# Fitting a minibinder to an archaeal NifU family protein

The binder covers a surface formed by the target's N-terminal helix, the start of a later helix and nearby loops. This target is an archaeal SUF system NifU family Fe-S cluster assembly protein, or possibly one domain of it. The binder, 63 residues long, faces it with its second and third helices.

Target sequence: MDLELYQENVMDHYKNPRGKKVMENATFSYTENNPLCGDEVTFYVRLDGDIIEEITFTGHGCAISLASASLLIEYLKGKEVDAIKEVTDDKIKALLGVPISHTRIKCALLSQKTVQKGLEEYNDTHN

Starting binder: NEELRRYLEDVLRRVEAGEMSREEVEREYRIVMRIAWPYMQNSDDHSLIDLMLDVLEKLKAAQ

In silico complex, binder last:
Amino acid sequence: MDLELYQENVMDHYKNPRGKKVMENATFSYTENNPLCGDEVTFYVRLDGDIIEEITFTGHGCAISLASASLLIEYLKGKEVDAIKEVTDDKIKALLGVPISHTRIKCALLSQKTVQKGLEEYNDTHN
Amino acid sequence: NEELRRYLEDVLRRVEAGEMSREEVEREYRIVMRIAWPYMQNSDDHSLIDLMLDVLEKLKAAQ
């Protein structure tokens, strides 16, 4: 894939974020902050059995963190809930498809951390 | 970054007015893309980022 096409895809996800809204009937939600850069994201997940029926986010932050949240939502929607556990740093980098600066790498990973902590908390509460 | 904003506004005006050749549209797209990508990684100025992305969209549509 051409590097320019990946850059355009990231720009599209920033400008036109997928699933940027509060979800009233979420199975779980979780908010995480990046204290180093001030980014904050909240993820909302609704499950139908073991399937991610809907996933959304709200928040504020740098363009890379917002685009990463949108890409992750597009990736996870419709998958089994265990896909959340399986997201790695390398998967996030692959979704972005372009090198991310040292100053923004933690921004790029915030969404992964948020949804994974949310699932972990949900599972702990429902055992 | 008032100089960058003025440049971007000028490109936007010209592309919307149909004042650019196809060669100029392609050249300006590459220039703005080369500015926009690093800027998104190094700045929190969403207003200027949004302007750059608007300019890129218009240039792409003019091809």

All structures and binding effects here are computed, not measured. Every substitution is in the binder, and each variant is built on and compared with the baseline, the best design so far.

## 1. A36N/S43A/D44E

Problem: What is A36N/S43A/D44E likely to do to binding?

Solution: Likely diminish it. The binder's loop residue Asp44 forms a salt bridge with target Arg104, whereas the longer Glu44 holds no steady contact. That loss may matter, though positions 36 and 43, both barely in contact, also change.

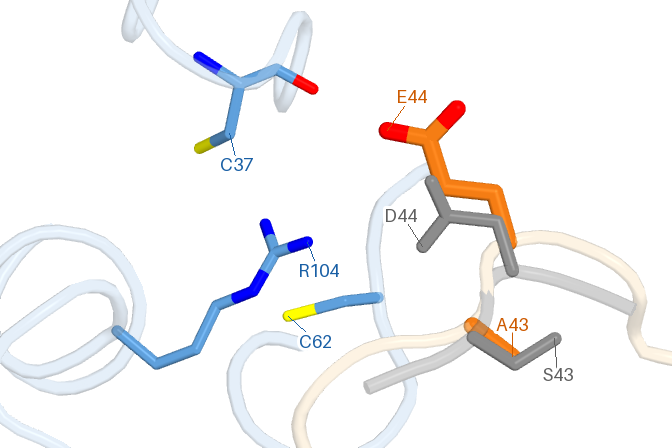
D44E and S43A near target Cys37, Cys62 and Arg104, with old side chains gray, new ones orange and target residues blue. The close-ups each come from a single predicted structure, whose polar contacts are dashed; a bond that most other predictions lack is treated as absent in the text.

## 2. L53V

Problem: Is L53V tolerated without loss of predicted affinity?

Solution: Yes, and predicted affinity even improves. On helix 3, valine keeps leucine's contacts with target Met11 and Lys15 but gives up Tyr14, against which binder Asp50 now packs. A β-branched side chain may let its neighbors settle better. L53V enters the baseline.

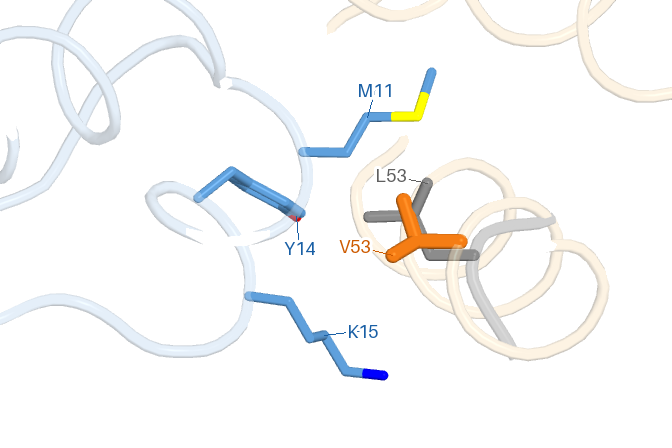
L53V beside target Met11, Tyr14 and Lys15.

## 3. Y29E/W37F/V53G

Problem: Is Y29E/W37F/V53G deleterious to modelled binding?

Solution: Yes, severely. Binder Tyr29 hydrogen-bonds to target Glu8, while Glu29 brings a like charge near it. Gly53 has no side chain to cover target Met11 and Lys15. Both are plausible costs, whereas Phe37 retains tryptophan's partners.

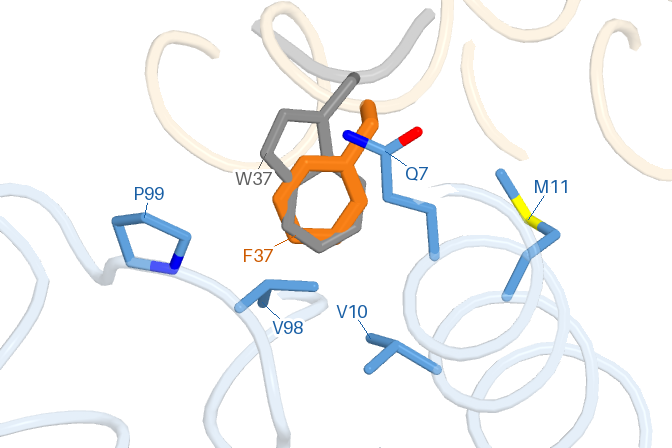
W37F among target Gln7, Val10, Met11 and Val98.

## 4. M33H/N42Y

Problem: Should M33H/N42Y be considered a predicted gain-of-binding variant?

Solution: Yes, it is predicted to gain binding. On helix 2, His33 keeps methionine's contacts with target Gln7 and Met11 and adds Glu4, a polar setting that may suit imidazole. Tyr42 rests against target Ser101, which asparagine only grazes. Either could be responsible, and both join the baseline.

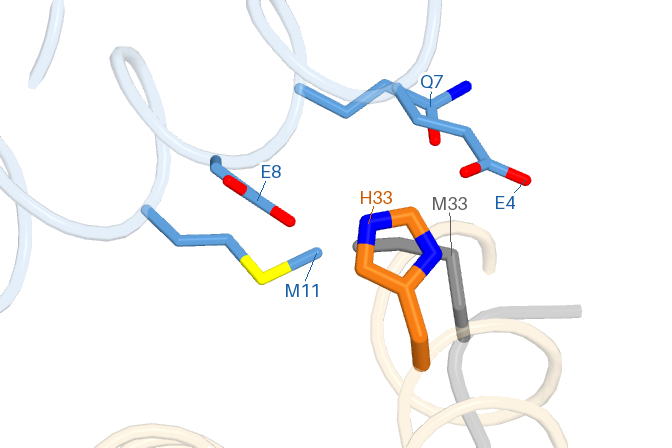
M33H beside target Glu4, Gln7, Glu8 and Met11.

## 5. S43Q

Problem: True or false: relative to the baseline, S43Q is predicted to favor binding.

Solution: False; it is predicted to disfavor binding strongly. Both side chains at this loop position merely brush target Arg104. Binder Met40 loses target Val10, but the contacts hardly explain so large a drop.

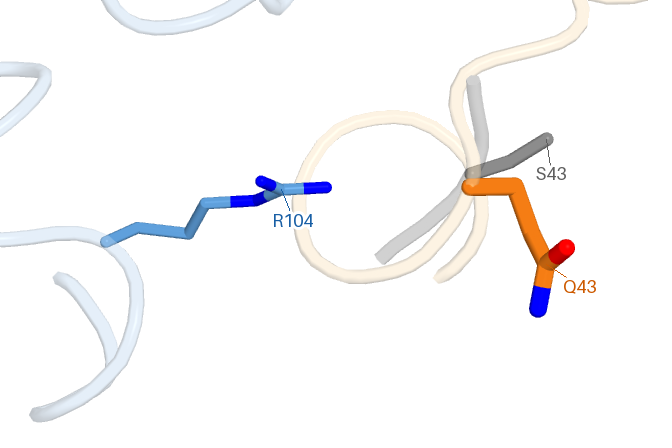
S43Q near target Arg104.

## 6. I49F

Problem: What is I49F likely to do to binding?

Solution: Likely diminish it greatly. Ile49 on helix 3 lies against target Tyr14. Phenylalanine also reaches target Met11 and Ala63, but binder Trp37 loses Met11. The ring may crowd an already filled space.

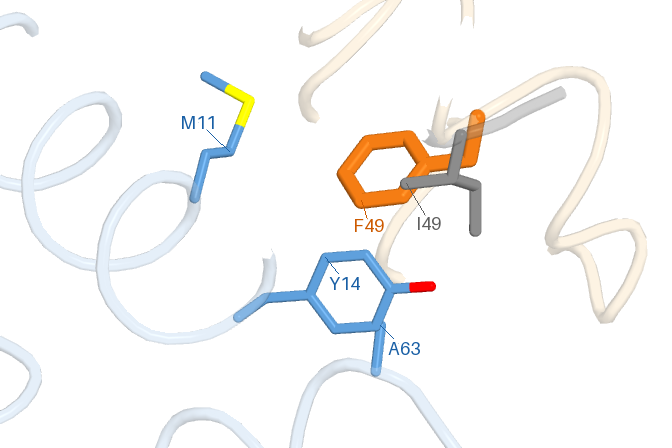
I49F among target Met11, Tyr14 and Ala63.

## 7. Q41A

Problem: Is Q41A tolerated without loss of predicted affinity?

Solution: Yes, with predicted affinity about unchanged. Alanine gives up glutamine's packing on target Ile64 and its hydrogen bonds to the Pro99 and Ser101 backbone. The binder's backbone bond to target Arg104 survives, and Tyr42 adds another. The side chain seems dispensable, though the baseline keeps Gln41.

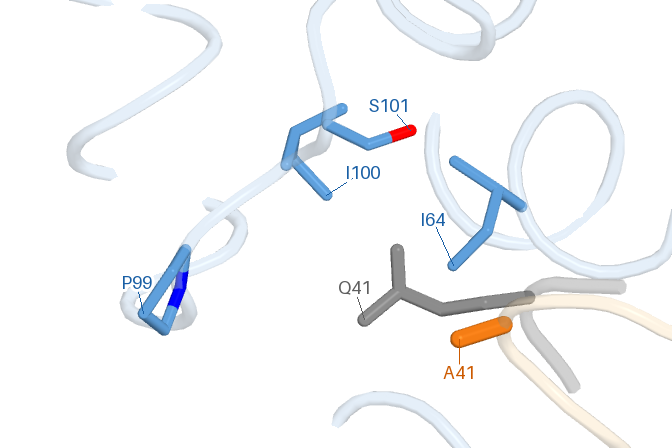
Q41A near target Ile64, Pro99, Ile100 and Ser101.

## 8. A36S/H46V/D50H

Problem: Is A36S/H46V/D50H deleterious to modelled binding?

Solution: Yes, severely, and the complex cannot be modelled reliably. In the baseline, binder His46 and Asp50 both hydrogen-bond to target Tyr14, and His46 also bonds to the Gly61 backbone. Valine's side chain can do neither, a possible cause alongside the more polar Ser36 near target Met11.

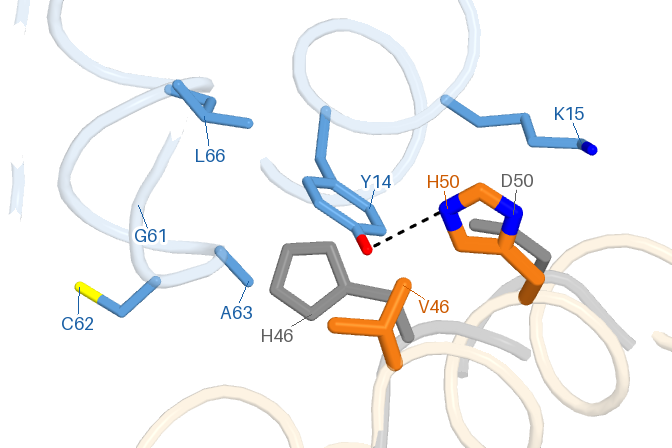
H46V and D50H around target Tyr14, Lys15 and Gly61.

## 9. D50S/V53I/E57F

Problem: Should D50S/V53I/E57F be considered a predicted gain-of-binding variant?

Solution: Yes, predicted binding improves. Along helix 3, Phe57 replaces a carboxylate near target Asp12 with a ring lying on Glu8 and Asp12, plausibly relieving repulsion. Ile53 stays β-branched and reaches target Tyr14, while Ser50 trades a hydrogen bond to Tyr14 for one to Lys15. Their shares are unknown; all three enter the baseline.

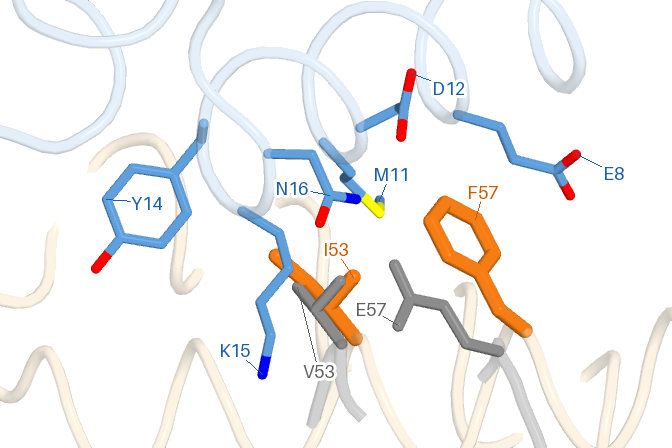
E57F and V53I along target Glu8, Met11, Asp12, Tyr14 and Lys15.

## 10. W37M/Q41S/S50W

Problem: True or false: relative to the baseline, W37M/Q41S/S50W is predicted to favor binding.

Solution: False; predicted binding falls sharply, with no dependable placement of the binder. Methionine may fail to fill the space binder Trp37 occupies among target Gln7, Val10, Met11 and Val98, or Trp50 may be too bulky beside Lys15. Ser41 is less suspect, since alanine is tolerated there.

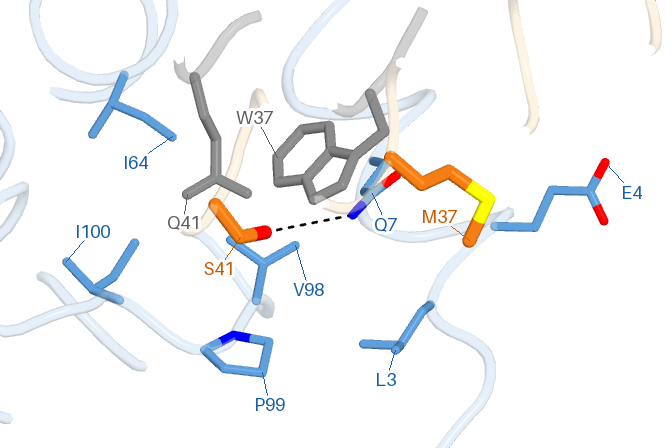
W37M and Q41S near target Gln7, Ile64 and Val98.

## 11. E26R

Problem: What is E26R likely to do to binding?

Solution: Likely nothing. Position 26 on helix 2 has no steady target contact with either charge. The baseline stands.

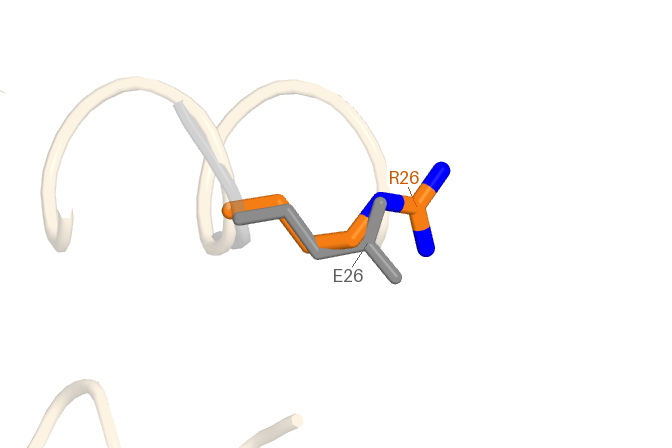
E26R, with no target residue close enough to draw.

## 12. E16R/M52A

Problem: Is E16R/M52A tolerated without loss of predicted affinity?

Solution: Yes, predicted affinity is essentially unchanged. Neither position, on helices 1 and 3 respectively, engages the target before or after. The baseline is retained.

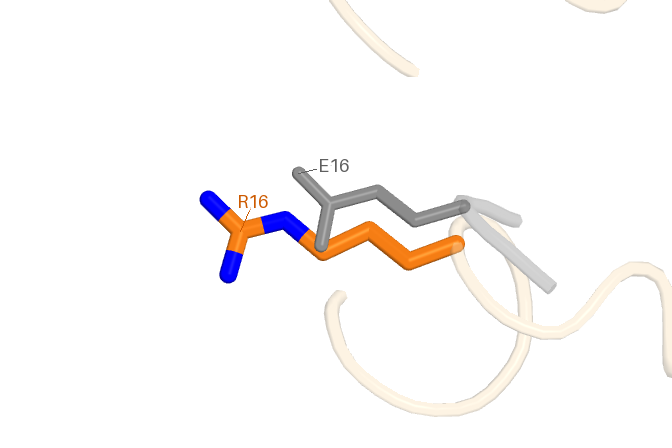
E16R, with no target residue within drawing range.

## 13. Y29G/H33Y/F57L

Problem: Is Y29G/H33Y/F57L deleterious to modelled binding?

Solution: Yes, highly. Gly29 loses the hydrogen bond to target Glu8, and Leu57 no longer covers Glu8 and Asp12. Tyr33 bonds to target Gln7 instead of the Glu4 backbone. Weaker coverage of this acidic stretch may explain the drop.

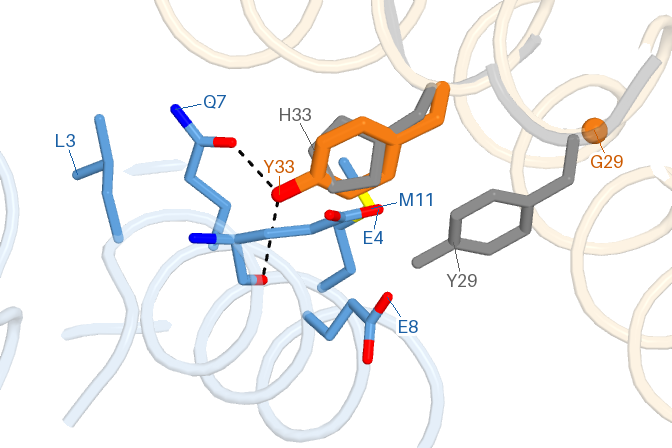
H33Y and Y29G beside target Glu4, Gln7, Glu8 and Met11.

## 14. W37Y/L56M

Problem: Should W37Y/L56M be considered a predicted gain-of-binding variant?

Solution: No, it is predicted to lose much binding. Tyr37 keeps tryptophan's partners and adds target Ile64, and Met56 meets target Met11 as leucine does. The contacts leave this unexplained, though a hydroxyl may suit the largely nonpolar site around position 37 poorly.

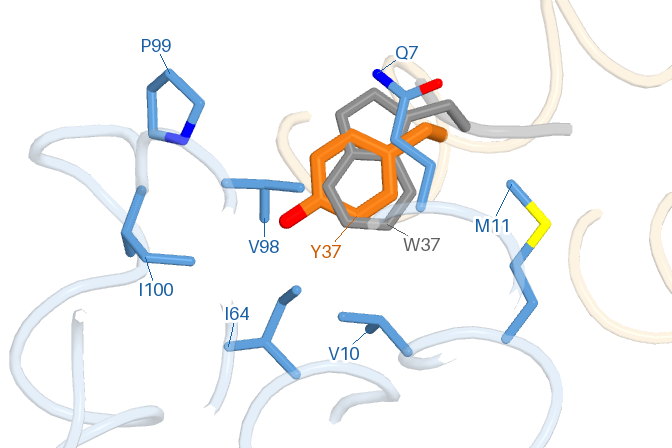
W37Y among target Gln7, Val10, Met11, Ile64 and Val98.

## 15. A36P/M40A/Y42H

Problem: True or false: relative to the baseline, A36P/M40A/Y42H is predicted to favor binding.

Solution: False; predicted binding is far weaker, and the arrangement of the complex is uncertain. Alanine is presumably too short to span target Val10, Met11, Tyr14 and Ala63 as binder Met40 does. Pro36 may also distort helix 2, and His42 replaces the ring resting on target Ser101.

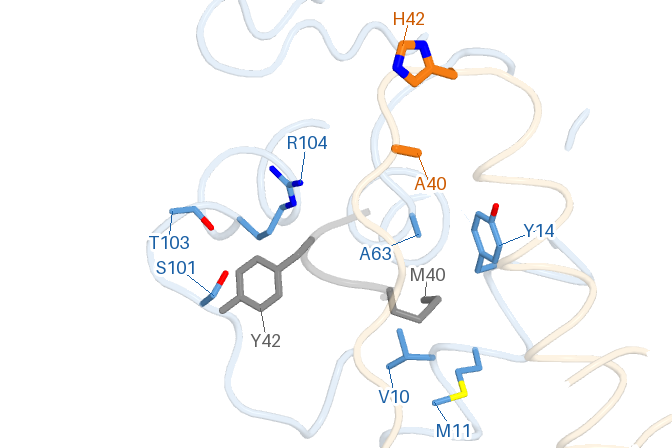
M40A and Y42H, overlaid on the baseline pose, near target Val10, Met11, Tyr14, Ala63 and Ser101.

## 16. D10E/V25A/L56S

Problem: What is D10E/V25A/L56S likely to do to binding?

Solution: Likely diminish it. Small, polar Ser56 loses leucine's hydrophobic contact with target Met11. That is the likeliest cause, as binder positions 10 and 25 make no steady target contact, although Ala25 could affect the binder's own packing.

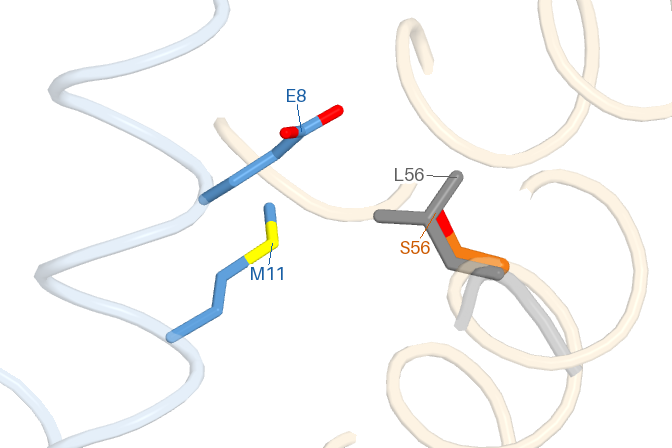
L56S near target Glu8 and Met11.

## 17. H33Y/M40A

Problem: Is H33Y/M40A tolerated without loss of predicted affinity?

Solution: No, much predicted affinity is lost, and no trustworthy pose emerges. Tyr33 adds bulk beside target Glu4 and Gln7, while Ala40 removes hydrophobic bulk beside Met11 and Tyr14. Each also appears in an earlier weakened variant, but neither is tested alone.

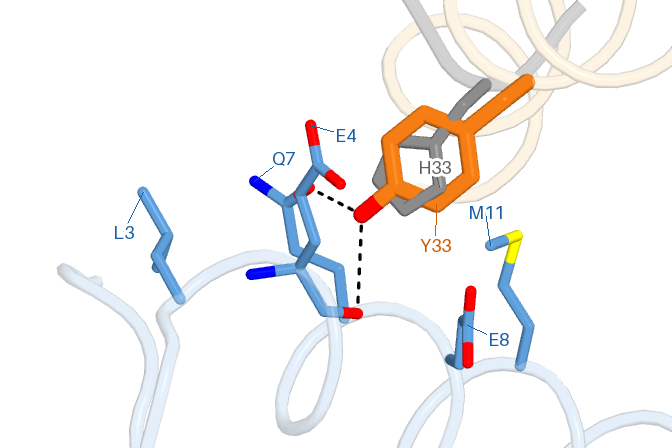
H33Y near target Glu4, Gln7, Glu8 and Met11.

## 18. A36S/I49V/K60G

Problem: Is A36S/I49V/K60G deleterious to modelled binding?

Solution: Yes, severely. Ser36 barely reaches target Met11, the shorter Val49 loses Tyr14, and Gly60 removes the salt bridge to Glu8. Binder Met40 also loses target Val10 and Tyr14, suggesting a wider loosening.

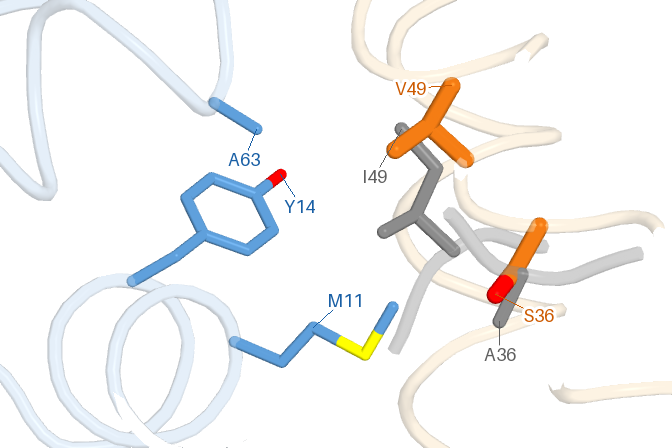
I49V and A36S near target Met11, Tyr14 and Ala63.

## What this target wants from a binder

The best design comes from variant 9 and carries M33H/N42Y/D50S/L53I/E57F relative to the start. It is predicted to bind far better than the starting binder, with a confidently modelled interface.

Final binder: NEELRRYLEDVLRRVEAGEMSREEVEREYRIVHRIAWPYMQYSDDHSLISLMIDVLFKLKAAQ

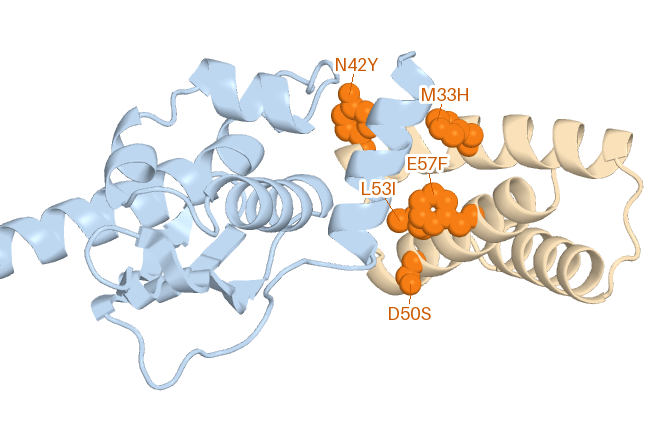
The final complex, with the target pale blue, the binder pale orange and side chains that differ from the start as orange spheres.

The predictions favor a closely fitted hydrophobic center over target Val10, Met11 and Tyr14, built from binder Ala36, Trp37, Met40, Ile49, Ile53 and Leu56. Position 53 does well with a β-branched side chain, and position 49 does better with isoleucine than phenylalanine.

Around that center, the favored design meets target Glu4, Glu8 and Asp12 with binder Tyr29, His33, Phe57 and Lys60, offering hydrogen-bond donors, rings and a positive charge. Binder His46 hydrogen-bonds to target Tyr14 and Gly61, Ser50 and Asp54 engage Lys15, and Tyr42 covers Ser101. Binder positions 16, 26, 41 and 52 accept the changes tried.

The predictions disfavor Phe49 and Gln43 outright. Less certainly, because these changes come in groups, they argue against replacing Trp37 or His46, shrinking Met40 or Leu56, and placing acidic side chains beside target Glu8 or Asp12.